The starting design is a 122-residue nanobody directed at a DUF6970 domain-containing protein from Cytophagales.

Target sequence: MRLVGLLILGIVFLSSSCKEENADIKEVPDCINALIEEIKAEPVWNPPAKVYQYQFEGETVYFVPQRCCDIPGTLYNESCQAICAPDGGLTGGGDGKCPNFFDDSTNEKLIWEDNRSE

Starting nanobody sequence: QVQLVESGGGSVQPGGSLRLSCVVSGYSGTIFYTGWFRQVPGKGLEWVSGIDADDGDTYYADSVKGRFTISQDNAKNTVYLQMNSLKPEDTAMYYCAAEFPIGSIGGLREYWGKGTQVTVSS

Predicted complex (target, then binder):
Amino acid sequence: MRLVGLLILGIVFLSSSCKEENADIKEVPDCINALIEEIKAEPVWNPPAKVYQYQFEGETVYFVPQRCCDIPGTLYNESCQAICAPDGGLTGGGDGKCPNFFDDSTNEKLIWEDNRSE
Amino acid sequence: QVQLVESGGGSVQPGGSLRLSCVVSGYSGTIFYTGWFRQVPGKGLEWVSGIDADDGDTYYADSVKGRFTISQDNAKNTVYLQMNSLKPEDTAMYYCAAEFPIGSIGGLREYWGKGTQVTVSS
Repeated sequence: MRLVGLLILGIVFLSSSCKEENADIKEVPDCINALIEEIKAEPVWNPPAKVYQYQFEGETVYFVPQRCCDIPGTLYNESCQAICAPDGGLTGGGDGKCPNFFDDSTNEKLIWEDNRSE
Repeated sequence: QVQLVESGGGSVQPGGSLRLSCVVSGYSGTIFYTGWFRQVPGKGLEWVSGIDADDGDTYYADSVKGRFTISQDNAKNTVYLQMNSLKPEDTAMYYCAAEFPIGSIGGLREYWGKGTQVTVSS
């Protein structure tokens, strides 16, 4: 990472790589940003939350992984409507509504992750 | 408190038919999706079929496509699973589950029924 601030501090160059910044990142919908802010207002999840962007069936979608306890992963469209639960929940395999998601989705990009300590 | 009650299970011979019902009650929000799942004792839960509450789109596991039909009657808050051409391997406890949005954008919460037994044997 990073680090544009290295020049300001005058320190030795650090190995800085924005691992996921090489690809085009489309503007994140306001409602996805609002979801992220709602997550930040809660105690850190178990596991800590992430938001991914994918291409799936010709559309940009957003995936929030499953969390304890019995809360499945959720896939959202660009209007922040839930599409399906591709994994997690009581079965561990989601709701069956999008069985092809993990096989057919492309262009995975990590949009945000919660770095707070558990 | 959301409650789901399955009914319509029973014993049939191979090739027979059964119709399961799942009545959903005790909710004040919007159901997103209702699904049928099944479990053979000692094995994990398997998704069978599901239906979108708002537009009625239907989904099927490959193992039941062409034999099972899911439908809904929103006036009765009931989802049905018509099971035709039943095979011994369809023997399982069948559960319905309903998914509800958490808040405006928070995700999906699952509620489950207690199950109804389906037995297919000679």

Residues are numbered sequentially along each chain, not by an antibody scheme. All structures and changes in binding described here are computed, not measured.

The nanobody's CDR3 lies across a target helix and strand: Ile105 contacts target Leu35 and Glu38, Leu108 contacts target Thr74 and Ala82, and the loop's backbone hydrogen bonds to target Tyr76. In CDR1, Phe32 rests against target Ala82 and Ile83. The target loop from Leu90 to Lys97 meets framework residues Phe37, Leu45, Trp47 and Trp112, along with the binder's Tyr33, Asp52, Tyr59, Glu99 and Glu110.

## Trial 1: position 110

The variant with glutamate 110 to leucine, in CDR3, is predicted to bind about as well as the starting design. The glutamate's hydrogen bond to the backbone of target Leu90 gives way to packing against target Asp95. Elsewhere, binder Gly106 gains a backbone hydrogen bond to target Tyr76, while binder Phe32 and Trp47 lose packing with target Ile83 and Asp95, respectively. Gains and losses may cancel. The starting design remains the parent, the best design so far.

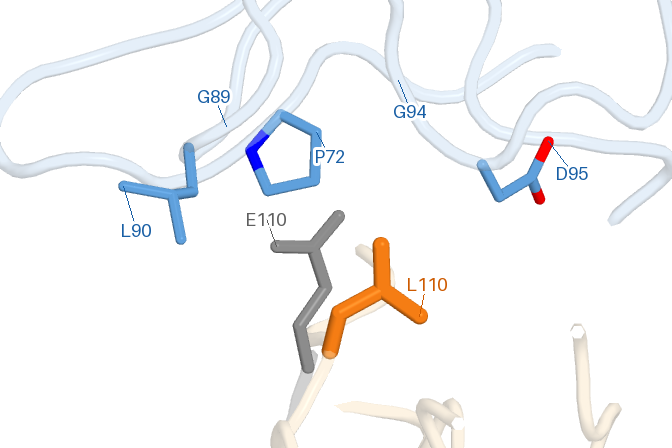
Glutamate 110 to leucine near target Leu90 and Asp95, with the old side chain in gray, the new one in orange and target residues in blue. Dashes in these pictures mark polar contacts in a single prediction; some don't hold up in repeat predictions, and the text doesn't count them.

## Trial 2: positions 33 and 106

In this model, tyrosine 33 to alanine together with glycine 106 to leucine appears to weaken binding. In the parent, Tyr33 hydrogen bonds to the backbone of target Asp95 and lies against Asp95 and Lys97, while Gly106 grazes target Leu35 and Tyr76. The variant cannot be placed reliably. Losing the tyrosine or crowding the glycine's site could be responsible, and neither substitution is kept.

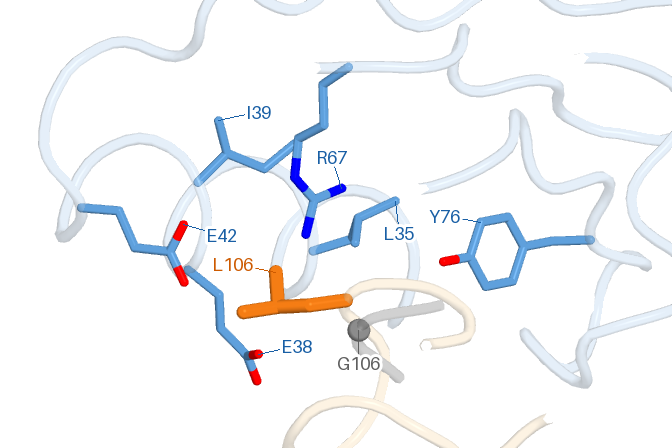
Glycine 106 to leucine, with target Leu35, Glu38 and Tyr76.

## Trial 3: position 32

Once phenylalanine 32 to aspartate is in CDR1, predicted affinity is lower. The ring covers target Ala82 and Ile83 in the parent, and no dependable binding mode emerges without it. A small, charged side chain is probably a poor partner for this nonpolar patch. Phe32 stays.

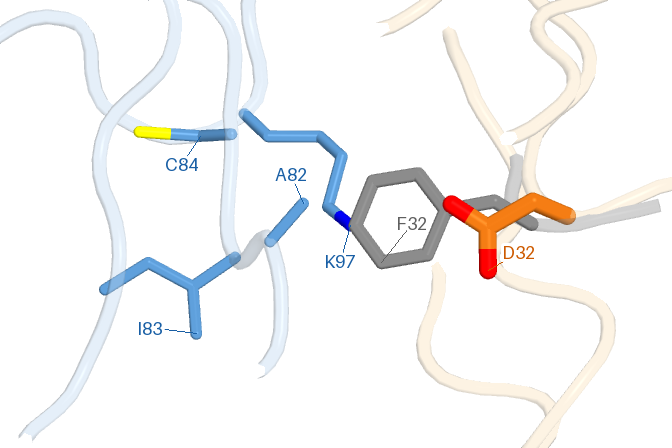
Phenylalanine 32 to aspartate, with target Ala82, Ile83 and Cys84.

## Trial 4: position 59

The variant with tyrosine 59 to arginine, in CDR2, is expected to bind less well. Tyr59 lies along target Lys97, which also forms a salt bridge with binder Asp52. The variant's placement is uncertain, but exchanging an aromatic ring for a positive charge beside a lysine plausibly replaces packing with repulsion. The parent is unchanged.

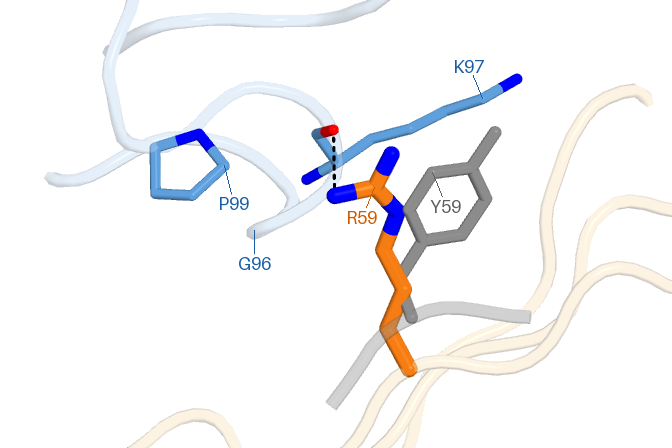
Tyrosine 59 to arginine, with target Gly96 and Lys97.

## Trial 5: position 107

In the model, glycine 107 to arginine, in CDR3, appears to improve binding. Glycine offers only a backbone hydrogen bond to target Tyr76. Arginine keeps that bond, lies against target Leu35 and Trp45, and forms a salt bridge with target Glu42. Its long aliphatic stem and charged tip seem to suit this mixed surface well enough to offset the nearby positive charge of target Arg67.

Binder Ser104 and Leu108 also gain backbone hydrogen bonds to target Glu38 and Thr74, respectively, while Ile105 loses its bond to target Tyr76. This variant becomes the parent.

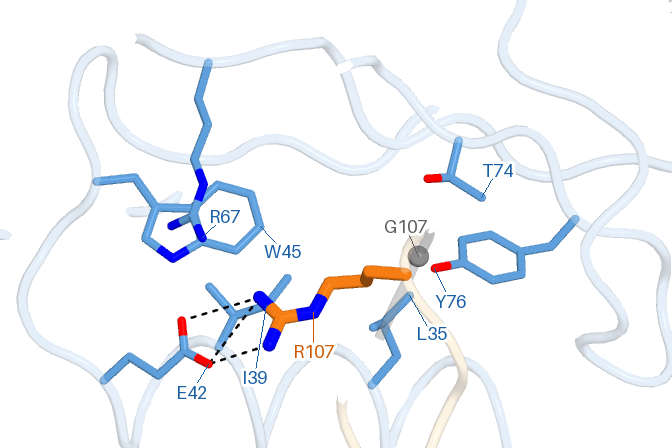
Glycine 107 to arginine, with target Leu35, Glu42, Trp45, Arg67 and Tyr76.

## Trial 6: position 99

With glutamate 99 to methionine in CDR3, computed affinity is lower. Glu99 sits against target Asp95 despite their shared negative charge. Methionine removes that pairing, keeps the contact and also reaches target Pro72 and Ala85. However, the backbone hydrogen bonds from binder Arg107 to target Tyr76 and from binder Leu108 to target Thr74 disappear, so a local gain may come at the expense of the loop's fit. Glu99 is retained.

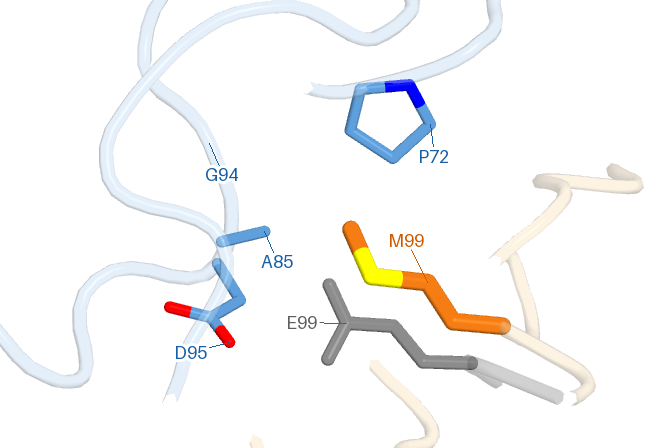
Glutamate 99 to methionine, with target Pro72, Ala85 and Asp95.

## Trial 7: positions 104 and 110

The variant combining serine 104 to alanine and glutamate 110 to glycine is predicted to bind far less well. In the parent, Ser104 hydrogen bonds to target Glu38 through both backbone and side chain, while Glu110 contacts target Pro72 and Gly89 and bonds to the Leu90 backbone. The variant lacks both polar side chains and has no well-defined position on the target. The loss cannot be assigned to either substitution, and both are dropped.

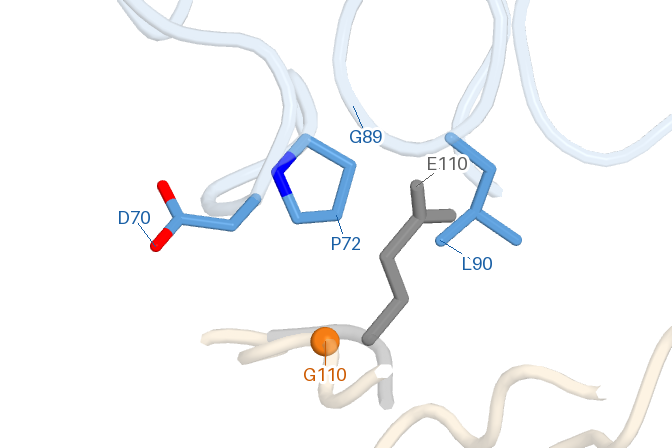
Glutamate 110 to glycine, with target Pro72, Gly89 and Leu90.

## Trial 8: position 103

In this model, glycine 103 to asparagine appears to weaken binding greatly, leaving no trustworthy complex. Gly103 only brushes target Glu38, so its contacts do not explain the effect. CDR3 may need glycine's backbone freedom or small size here. The parent keeps Gly103.

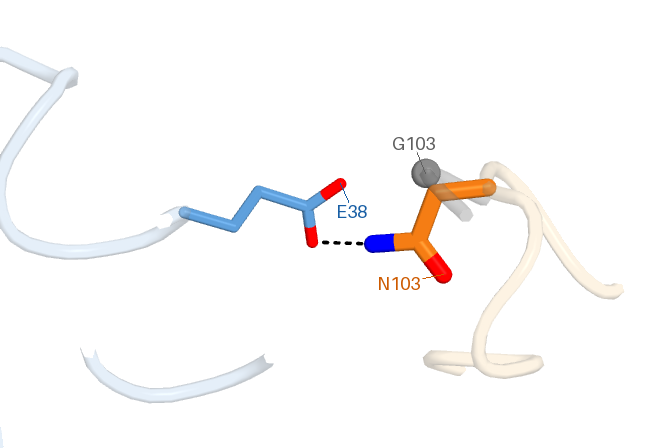
Glycine 103 to asparagine, with target Glu38.

## Trial 9: position 32

Once phenylalanine 32 to leucine is in the sequence, predicted affinity is far lower. Leucine is nonpolar, like the ring it replaces against target Ala82 and Ile83, yet the variant cannot be placed with confidence. Hydrophobicity alone therefore seems insufficient. The substitution is discarded.

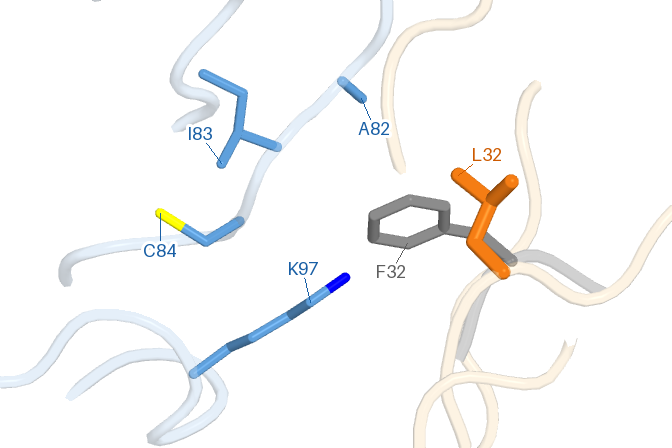
Phenylalanine 32 to leucine, with target Ala82, Ile83 and Cys84.

## Trial 10: position 108

The leucine 108 to isoleucine variant is expected to bind much more weakly. Leu108 fits against target Thr74 and Ala82 and makes a backbone hydrogen bond to Thr74, whereas the variant's arrangement is unresolved. Isoleucine has the same volume but branches closer to the backbone, which may disturb this fit. Leu108 stays.

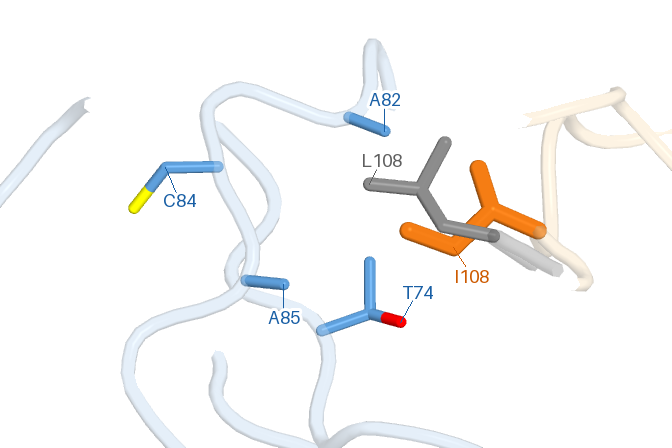
Leucine 108 to isoleucine, with target Thr74, Ala82 and Ala85.

## Trial 11: position 32

In the model, phenylalanine 32 to methionine appears to leave the binder far worse at binding. No reliable complex shows what replaces the contacts with target Ala82 and Ile83. With the aspartate and leucine results, this suggests that the site favors a broad, rigid aromatic ring. The parent is unchanged.

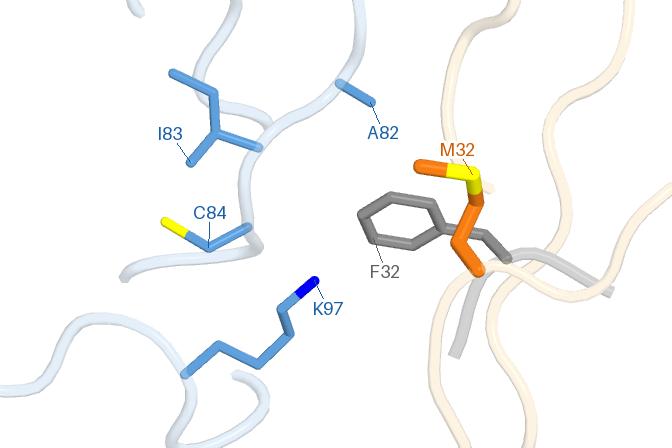
Phenylalanine 32 to methionine, with target Ala82, Ile83 and Cys84.

## Trial 12: position 104

With serine 104 to tyrosine in place, computed affinity is lower. The backbone hydrogen bond to target Glu38 survives, but the side-chain bond does not, probably because tyrosine holds its hydroxyl too far out. Binder Phe32 gains contact with target Cys84, while Arg107 loses its backbone bond to target Tyr76. Ser104 is retained.

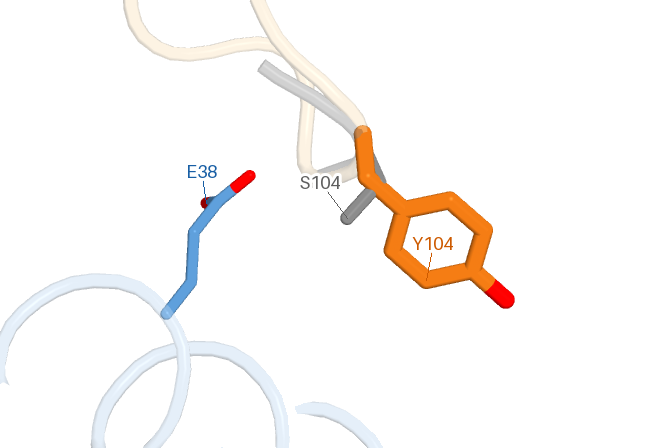
Serine 104 to tyrosine, with target Glu38.

## Trial 13: position 110

The glutamate 110 to alanine variant is predicted to bind less well, and its placement is uncertain. Alanine cannot hydrogen bond through its side chain to the target Leu90 backbone and is probably too short to cover target Pro72 and Gly89. Since leucine is tolerated in the starting design, lost bulk may matter more than lost charge. Glu110 stays.

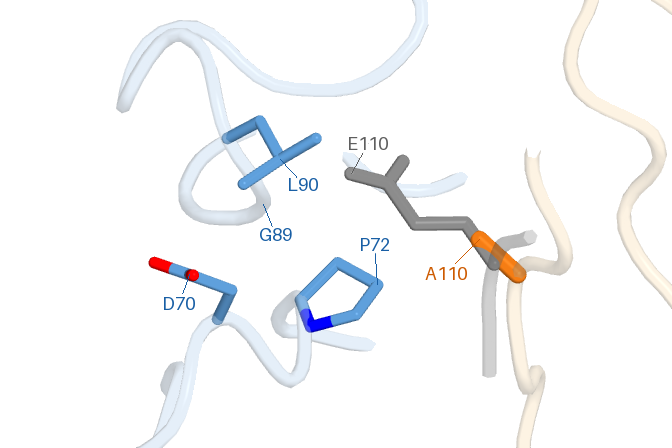
Glutamate 110 to alanine, with target Pro72, Gly89 and Leu90.

## Trial 14: position 101

In this model, proline 101 to leucine appears to strengthen binding. Proline has no consistent target contact, and leucine only skims target Ala82. Binder Leu108 shifts from target Ala82 to Ala85, and the backbone hydrogen bond to target Tyr76 passes from binder Arg107 to Gly106. The benefit may be indirect, with CDR3 settling differently once proline's constraint is lifted. This variant becomes the parent.

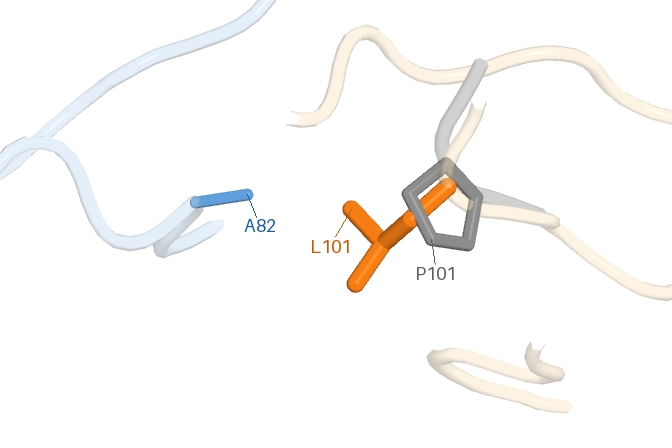
Proline 101 to leucine, with target Ala82.

## Trial 15: positions 28 and 56

Once serine 28 to threonine in CDR1 and glycine 56 to serine in CDR2 are both in the sequence, predicted affinity is higher. Neither position holds a lasting target contact before or after, so contacts do not explain the gain, and neither substitution can be credited alone. Both are carried into the new parent.

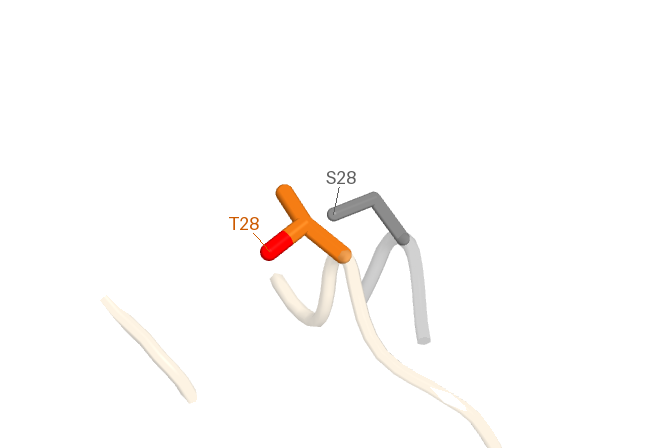
Serine 28 to threonine, with no target residue close enough to be drawn.

## Trial 16: position 108

The leucine 108 to methionine variant is expected to bind less well. Methionine keeps the packing against target Thr74 and Ala85 and adds Pro72, but the backbone hydrogen bond to Thr74 is lost. Binder Leu101 now rests against target Ala82, and Arg107 gains a salt bridge with target Glu38, evidently without compensating. As with isoleucine, the result suggests that leucine's particular shape positions the backbone best. Leu108 is retained.

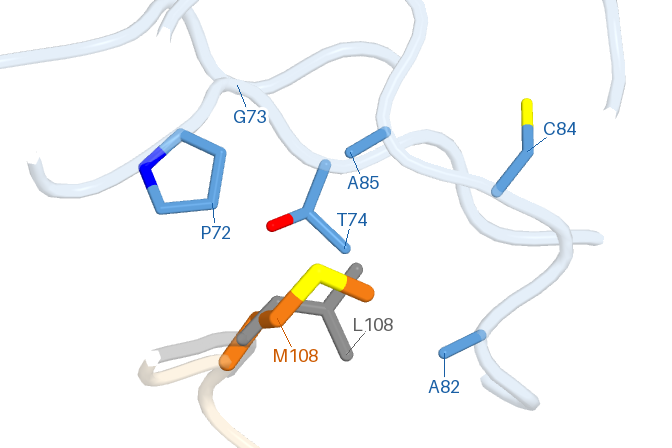
Leucine 108 to methionine, with target Pro72, Thr74 and Ala85.

## Trial 17: position 110

In the model, glutamate 110 to threonine appears to weaken binding sharply. Glutamate contacts target Pro72 and hydrogen bonds to the Leu90 backbone, whereas threonine loses the bond and hardly reaches Pro72. Across the variants at this position, reach seems to matter more than polarity. The parent is unchanged.

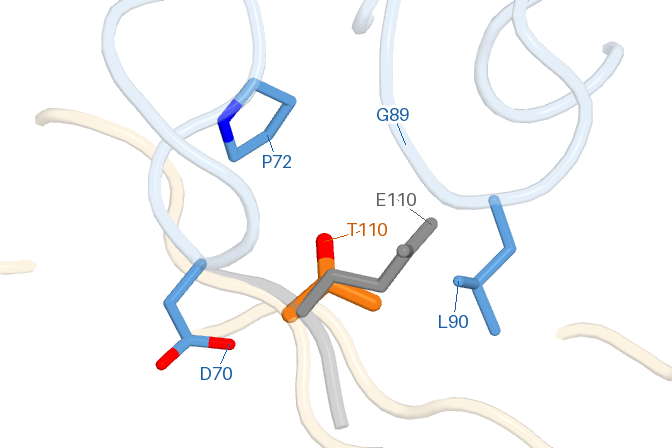
Glutamate 110 to threonine, with target Pro72, Gly89 and Leu90.

## Final design

The best design comes from trial 15 and carries serine 28 to threonine, glycine 56 to serine, proline 101 to leucine and glycine 107 to arginine. It is predicted to bind far better than the starting design, although the modelled interface is only moderately certain.

Final nanobody sequence: QVQLVESGGGSVQPGGSLRLSCVVSGYTGTIFYTGWFRQVPGKGLEWVSGIDADDSDTYYADSVKGRFTISQDNAKNTVYLQMNSLKPEDTAMYYCAAEFLIGSIGRLREYWGKGTQVTVSS

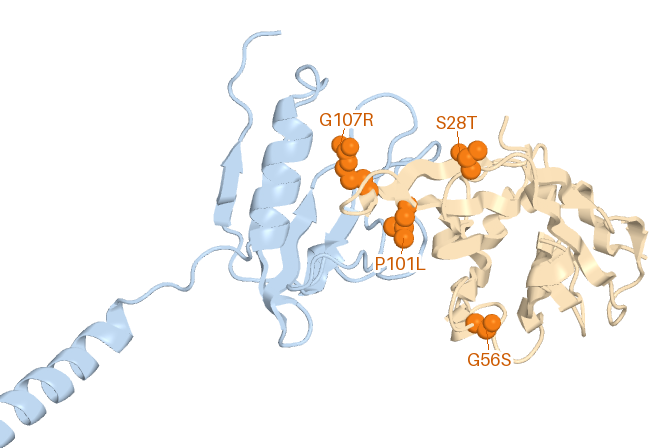
The whole final complex, with the target in pale blue, the binder in pale orange and the side chains that differ from the start as orange spheres.

## What the target favors

The predictions favor a CDR3 whose backbone hydrogen bonds to target Thr74 and Tyr76. Around these bonds, they favor a long, positive side chain at binder position 107 to reach target Leu35, Trp45 and Glu42, a small hydroxyl at 104 for target Glu38, and leucine at 108. Glycine is preferred to asparagine at 103, and leucine to proline at 101. Threonine 28 and serine 56 are supported only as a pair.

Target Ala82 and Ile83 appear to need an aromatic ring at binder position 32. Along the target's Leu90 to Lys97 loop, the model favors tyrosine at 59 and a side chain with sufficient reach at 110. Binder Tyr33, Asp52 and the framework residues also hold this loop, but none is tested alone.

The predictions argue against a positive charge beside target Lys97, short side chains at binder position 110, and nonaromatic replacements at 32. They also argue against extra packing that costs CDR3 its backbone hydrogen bonds, as methionine does at 99 and 108.